Interviewer: The target is a DUF7768 domain-containing protein from an unclassified Caudoviricetes virus: MKLVIIESPFAASETHTVEQHIEYARQCMRDSLMRGESPYASHLLYTQEGILDDLSPSERKMGIEAGFKWRDVSELTVFYVDHGYSSGMQLGLQDCINKRKPYEIRKILGE

The starting binder is a nanobody, numbered sequentially rather than by an antibody scheme: EVQLVESGGGLVKPGGSLRLSCAASGRTLSEDVTAWFRQAPGKEREFVSAISYLERIRYADSVKGRFTISRDNAKNSLYLQMNSLRAEDTAVYYCAAVDPESRNPTLAYADYWGQGTLVTVSS

Predicted complex (target, then binder):
């Protein structure tokens, strides 16, 4: 069972709300689990009430860096791109390149 | 190039209302912590309100219940609705955004600032 980092959007965009991105991220987690993977999505975890103050830019940076640290021990990063790439996903992709960690791209909505 | 441009300031009587706008280009505000600050003559710049990338909101105590922050993601714009204005609200109002990649990100030293819009509350 591979330890997998899940990359998907979270912040609202022109076309999707935060709530819609949370629901999509949950579907991505399910897809990974059904493939027999051990998925980890820091953006679903660190954004829960009481963990970090998201109005504090330094705490937001702390969360991003903490999430990237998990990639150091991961076997794969998966980018779920049905809603495109967010700026956070671009940072995650750069982190994969910098750390020479494998990644793959998936879509789960439609064909 | 990132630009933040404020508008909507002006002269208003006490008890009146104004709506400030901040249009952004070169950056997606919904992915930032974005905020309004103000600076009265002879005073330090002070926090007014912020909205996070998770759409959580904070207000300074002096404006709670009177001011409302909002963001329109389709227009990439930040707003401040100011009601029940008082003489003490007279200031230049600034729009700010913090890049999460910034080396030492704080709201007090945000990465991007507008040039400000003047609000004068006078009889």

Where do they meet?

Designer: The site combines target loops, around F10 to A12, T47 and D53 to L55, with helical residues including P57, R60, I64, S87 and L91. The nanobody's CDR1 lies by A11 and A12, CDR2 surrounds D54, and CDR3 reaches across the helices. All structures and binding effects here are computed, not measured.

Interviewer: If I51L and Y53R were adopted together in CDR2, would they be worth keeping?

Designer: No, predicted binding declines sharply. Binder Y53 rests against target A11, D54 and R60, while I51 only grazes target L55. The variant cannot be placed reliably. An arginine beside target R60 might be repelled, but the two substitutions cannot be judged separately.

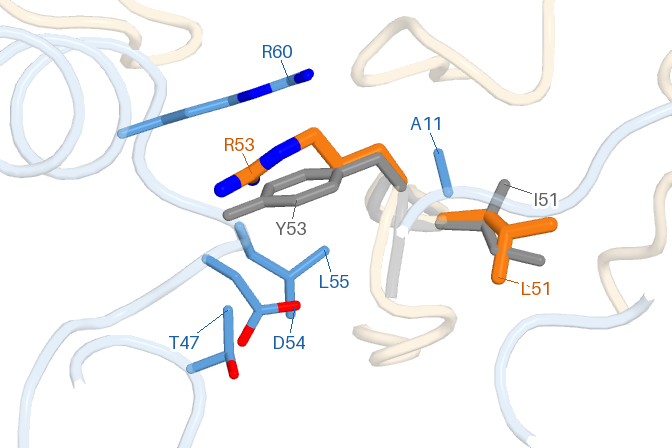
Y53R and I51L laid onto the earlier pose near target A11, D54, L55 and R60, with old side chains gray, new ones orange and target residues blue. Throughout, dashed lines are the polar contacts of just the one model drawn; a bond that most other predictions lack is treated as absent in the text.

Interviewer: Is L54Y a gain-of-affinity substitution?

Designer: No, it greatly reduces predicted affinity. This CDR2 leucine nestles against target F10, T47 and D54. Tyrosine yields no trustworthy pose, so I can only infer that its ring is too large for the space.

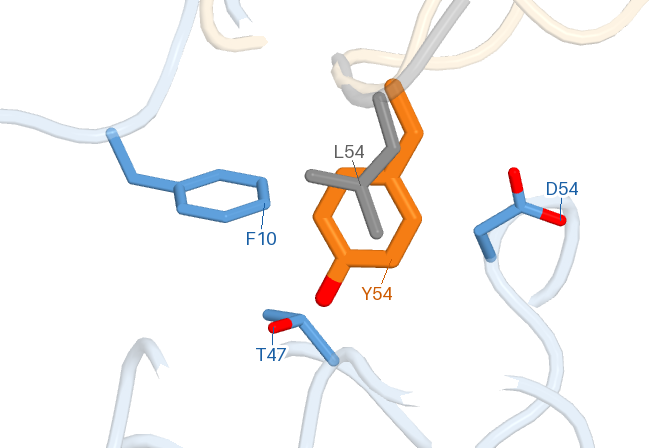
L54Y with target F10, T47 and D54.

Interviewer: With L54V, is binding tightened or loosened?

Designer: Seemingly neither, in the prediction. Valine touches the same target residues as leucine. Nearby, binder Y53 trades target D54 for F10 and T47, and binder R56 reaches target E49. A smaller aliphatic side chain appears acceptable, but the working design keeps leucine.

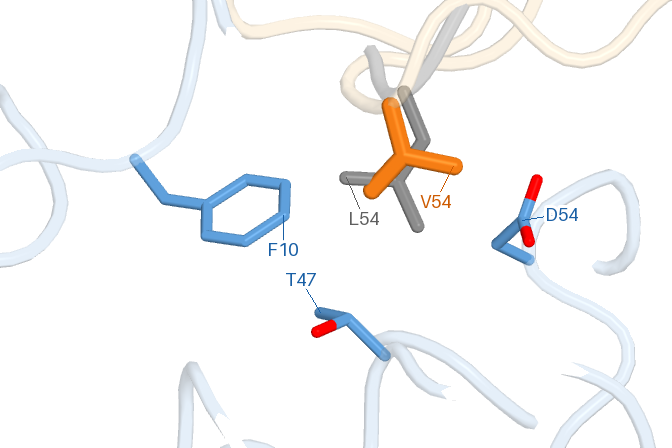
L54V with target F10, T47 and D54.

Interviewer: Would Y53E be worth adopting?

Designer: No, modelled binding declines, and the variant's placement is uncertain. Glutamate removes the ring that lies against target A11, D54 and R60, and its charge may sit badly beside D54.

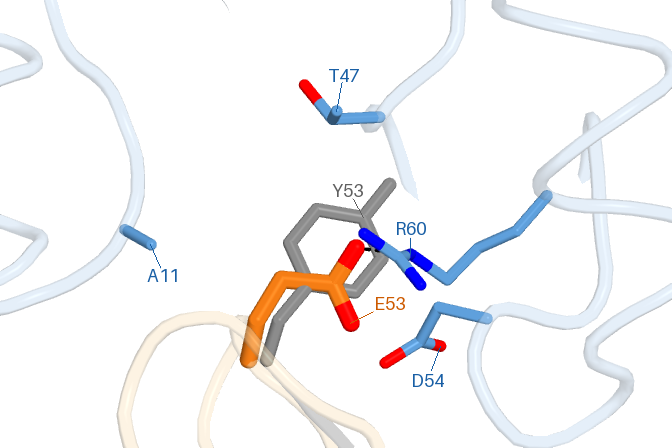
Y53E among target A11, T47, D54 and R60.

Interviewer: Does R58K, also in CDR2, gain affinity?

Designer: No, predicted affinity is about unchanged. The arginine forms a salt bridge with target D53 and leans on L55, whereas lysine merely brushes L55. That suggests the bridge contributes little, though R58 stays.

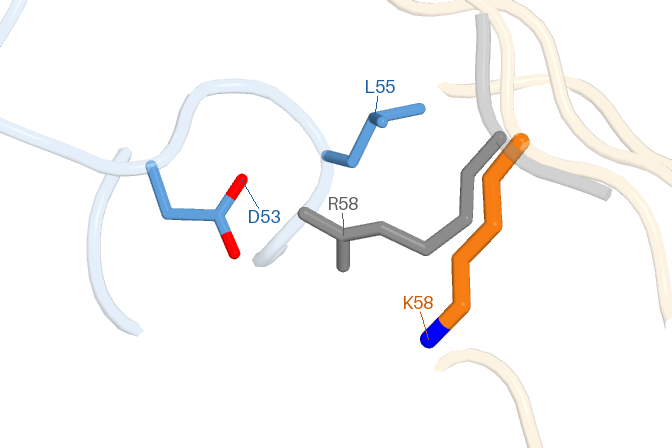
R58K beside target D53 and L55.

Interviewer: Does S30L in CDR1 tighten or loosen binding?

Designer: It loosens it, by the look of the prediction. The serine sits against target A12 and hydrogen-bonds to its backbone. There is no dependable pose with leucine, which is bulkier and lacks the hydroxyl; either difference could matter.

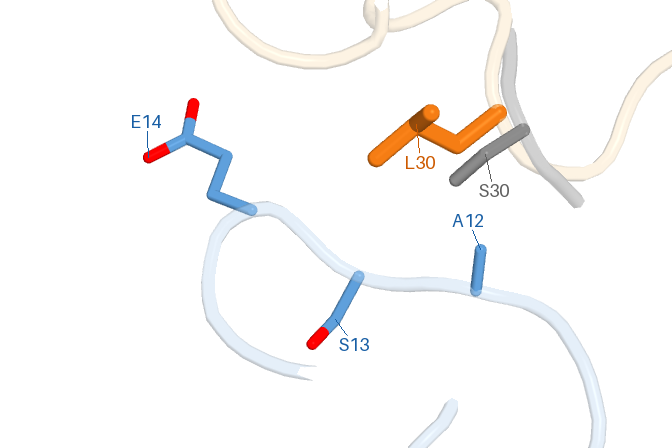
S30L beside target A12, S13 and E14.

Interviewer: Would I51M in CDR2 and R103Y in CDR3 be worth keeping as a pair?

Designer: Not especially; computed binding barely changes. Methionine grazes target L55 as isoleucine does. Binder residue 103 hydrogen-bonds to target K61 through its own backbone, which tyrosine does too. Neither substitution is carried forward.

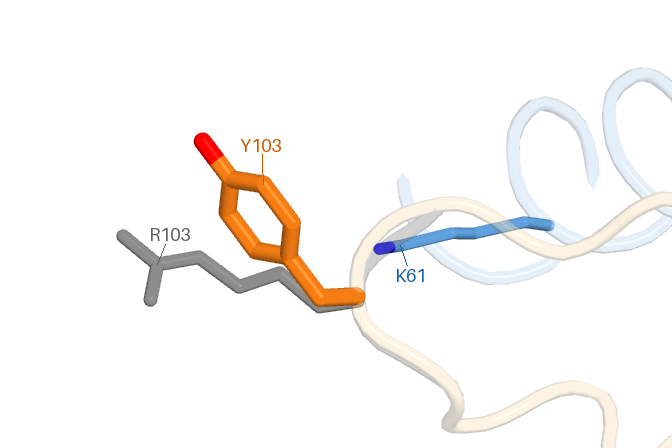
R103Y beside target K61.

Interviewer: Is S52V a gain-of-affinity substitution?

Designer: No, predicted affinity falls steeply. This CDR2 serine hydrogen-bonds to target D54 and fits against D54 and L55. The variant has no reliable placement, but valine's side chain cannot make that bond, and its branching may crowd the loop.

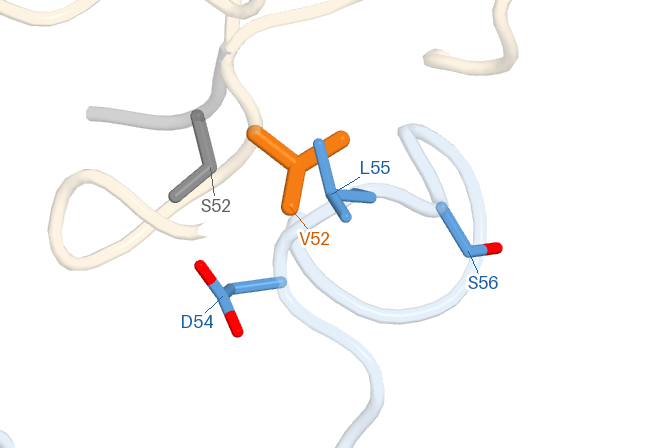
S52V laid onto the earlier pose, with target D54, L55 and S56.

Interviewer: With L54K, is binding tightened or loosened?

Designer: Loosened, as modelled, with no clear pose. Leucine's place against target F10, T47 and D54 probably suits a compact nonpolar group better than a long charged one, despite the nearby aspartate. That also fits the valine and tyrosine results.

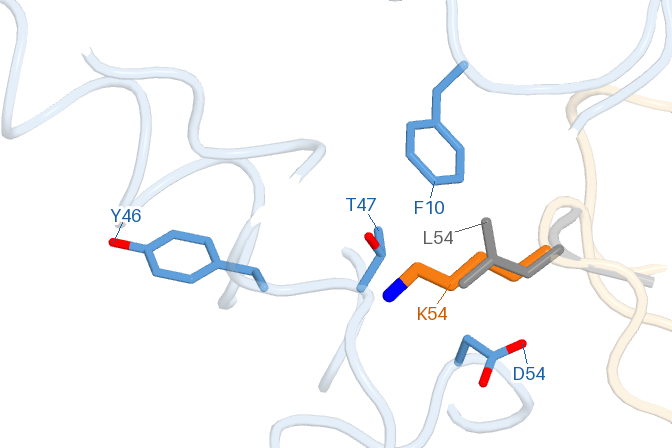
L54K laid onto the earlier pose, with target F10, Y46, T47 and D54.

Interviewer: If E55Y were adopted in CDR2, would it be worth keeping?

Designer: No, binding is expected to decline. The glutamate only skims target A12, and the tyrosine variant cannot be positioned with confidence. The contacts don't explain this result.

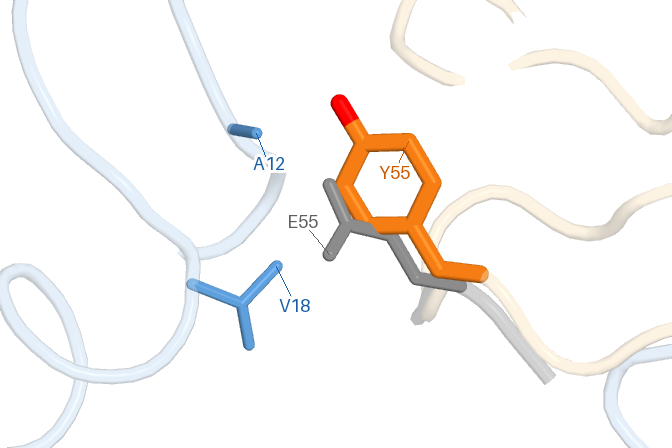
E55Y near target A12 and V18.

Interviewer: Do S30I and E31S together gain affinity?

Designer: No, they reduce predicted affinity. In CDR1, S30 bonds to the backbone of target A12, while E31 touches target A11, hydrogen-bonds to S87 and uses its backbone to bond to R60. No convincing pose emerges. Losing the hydroxyl at 30 would echo S30L, but shortening residue 31 could also contribute. The working design is still the starting sequence.

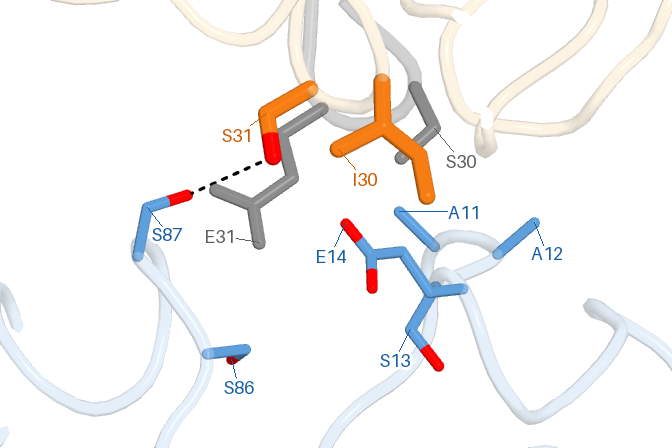
S30I and E31S near target A11, A12, S86 and S87.

Interviewer: With P105T in CDR3, is binding tightened or loosened?

Designer: Tightened, according to the prediction, so it enters the working design. Proline lies against target P57 and K61 and shares a backbone hydrogen bond with S58. Threonine simply rests on S58. Binder S102 and R103 also lose their backbone bonds to target K61, and binder V33 leaves target P57. These losses don't explain the gain; perhaps the loop settles more comfortably without proline's constraint.

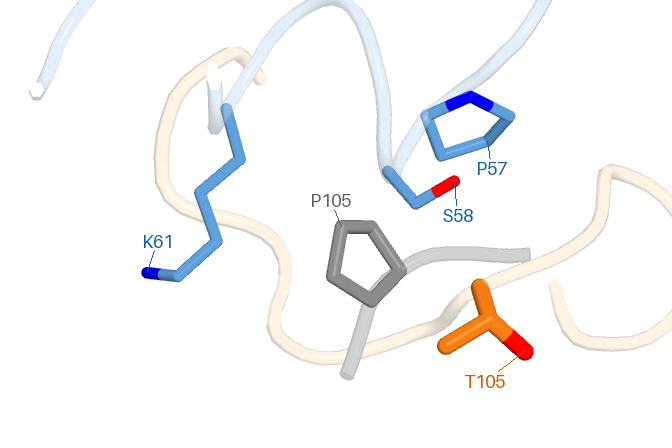
P105T with target P57, S58 and K61.

Interviewer: Would T106D, next door, be worth adding?

Designer: Not especially; predicted binding hardly moves. Both residues make only glancing contact with target P57, so the new charge probably has little to act on. T106 stays.

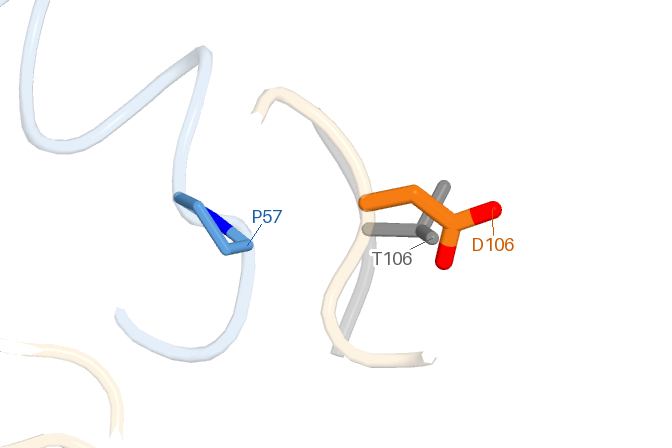
T106D near target P57.

Interviewer: Is V33I in CDR1 with Y53W in CDR2 a gain-of-affinity pair?

Designer: Yes, modelled affinity improves, and both join the working design. Valine touches target L55, while the longer isoleucine spans L55 and P57. Tryptophan keeps tyrosine's contacts with target A11 and R60, gives up D54, and adds F10 and T47. Binder E31 also picks up target A11. Fuller nonpolar packing is a plausible reason, but neither substitution can take the credit alone.

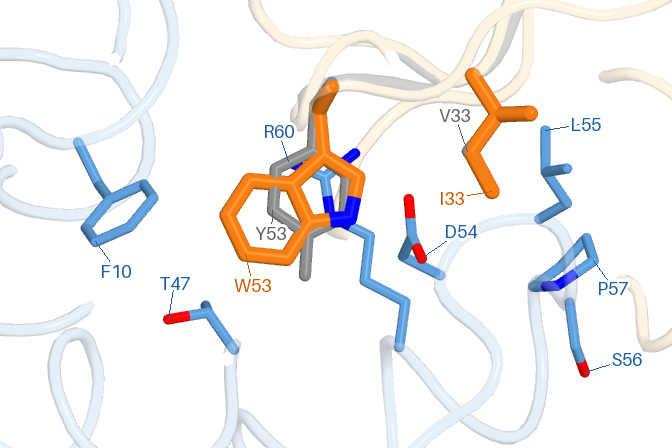
V33I and Y53W among target F10, T47, L55, P57 and R60.

Interviewer: Does I33P tighten or loosen binding?

Designer: It is predicted to loosen it, so isoleucine stays. Proline retains target L55 but loses P57. Binder L107 also leaves P57, and binder E31 loses its packing on target S87 and its bond to that residue's backbone. New contacts from binder A50, W53 and R56 to target L55, D54 and E49, respectively, apparently don't compensate. Proline may both shorten the reach and distort CDR1.

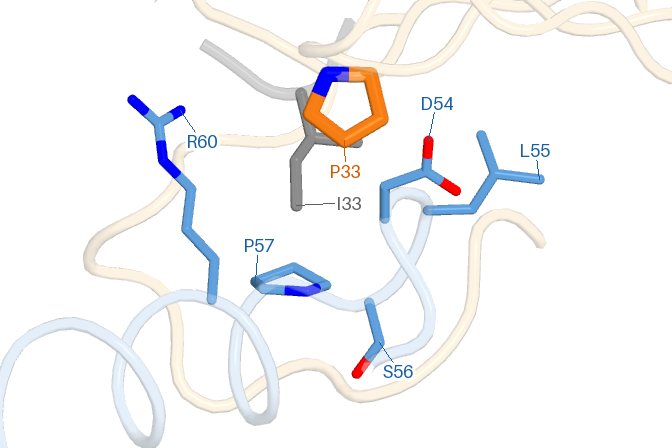
I33P near target D54, L55, P57 and R60.

Interviewer: If P100L were adopted in CDR3, would it be worth keeping?

Designer: Yes, computed binding improves, and it is kept. In the working design, the proline touches target R60. Leucine instead extends to target I64, S87 and L91, where the two hydrophobic side chains seem to suit its branched, nonpolar end.

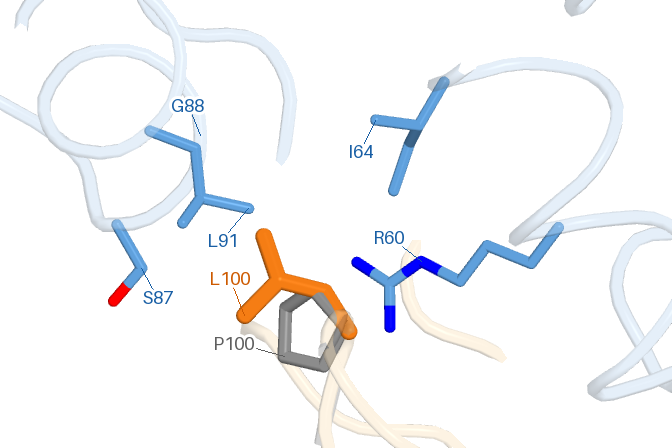
P100L among target R60, I64, S87 and L91.

Interviewer: Which design ranks highest overall?

Designer: The one carrying V33I, Y53W, P100L and P105T. Its predicted binding is far better than the start's, and its interface is modelled with confidence.

Its sequence is: EVQLVESGGGLVKPGGSLRLSCAASGRTLSEDITAWFRQAPGKEREFVSAISWLERIRYADSVKGRFTISRDNAKNSLYLQMNSLRAEDTAVYYCAAVDLESRNTTLAYADYWGQGTLVTVSS

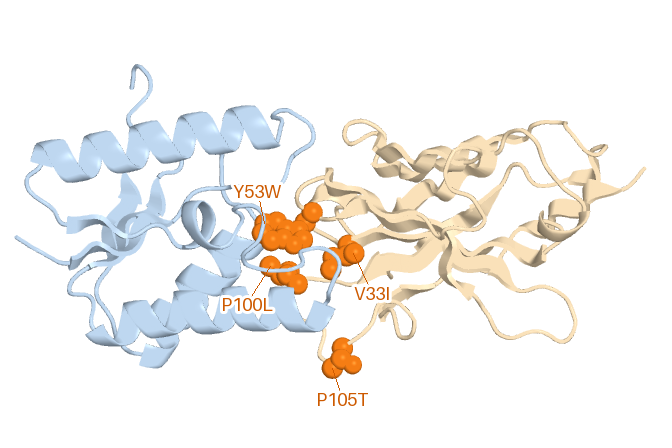
The whole final complex, with the target pale blue, the binder pale orange and the side chains that differ from the start as orange spheres.

Interviewer: What does this target want from a binder?

Designer: The predictions favor nonpolar packing around small polar anchors. On the binder, that means serine at 52 for target D54, and serine at 30 for the backbone of target A12. Against target F10 and T47, they favor an aromatic at 53 and leucine or valine at 54. Isoleucine at 33 spans target L55 and P57, though its gain over valine is seen only alongside W53. In CDR3, they favor leucine at 100 for target I64 and L91, and threonine over proline at 105 beside target S58.

The best design also has binder E31 bonding to target S87, and binder R56 forming salt bridges with target E49 and D54, though neither is varied alone. The substitutions at binder 58, 103 and 106 make little difference. The predictions argue against swapping either serine for a larger hydrophobic residue, placing charge at 53 or 54, putting tyrosine at 54 or 55, or introducing proline at 33.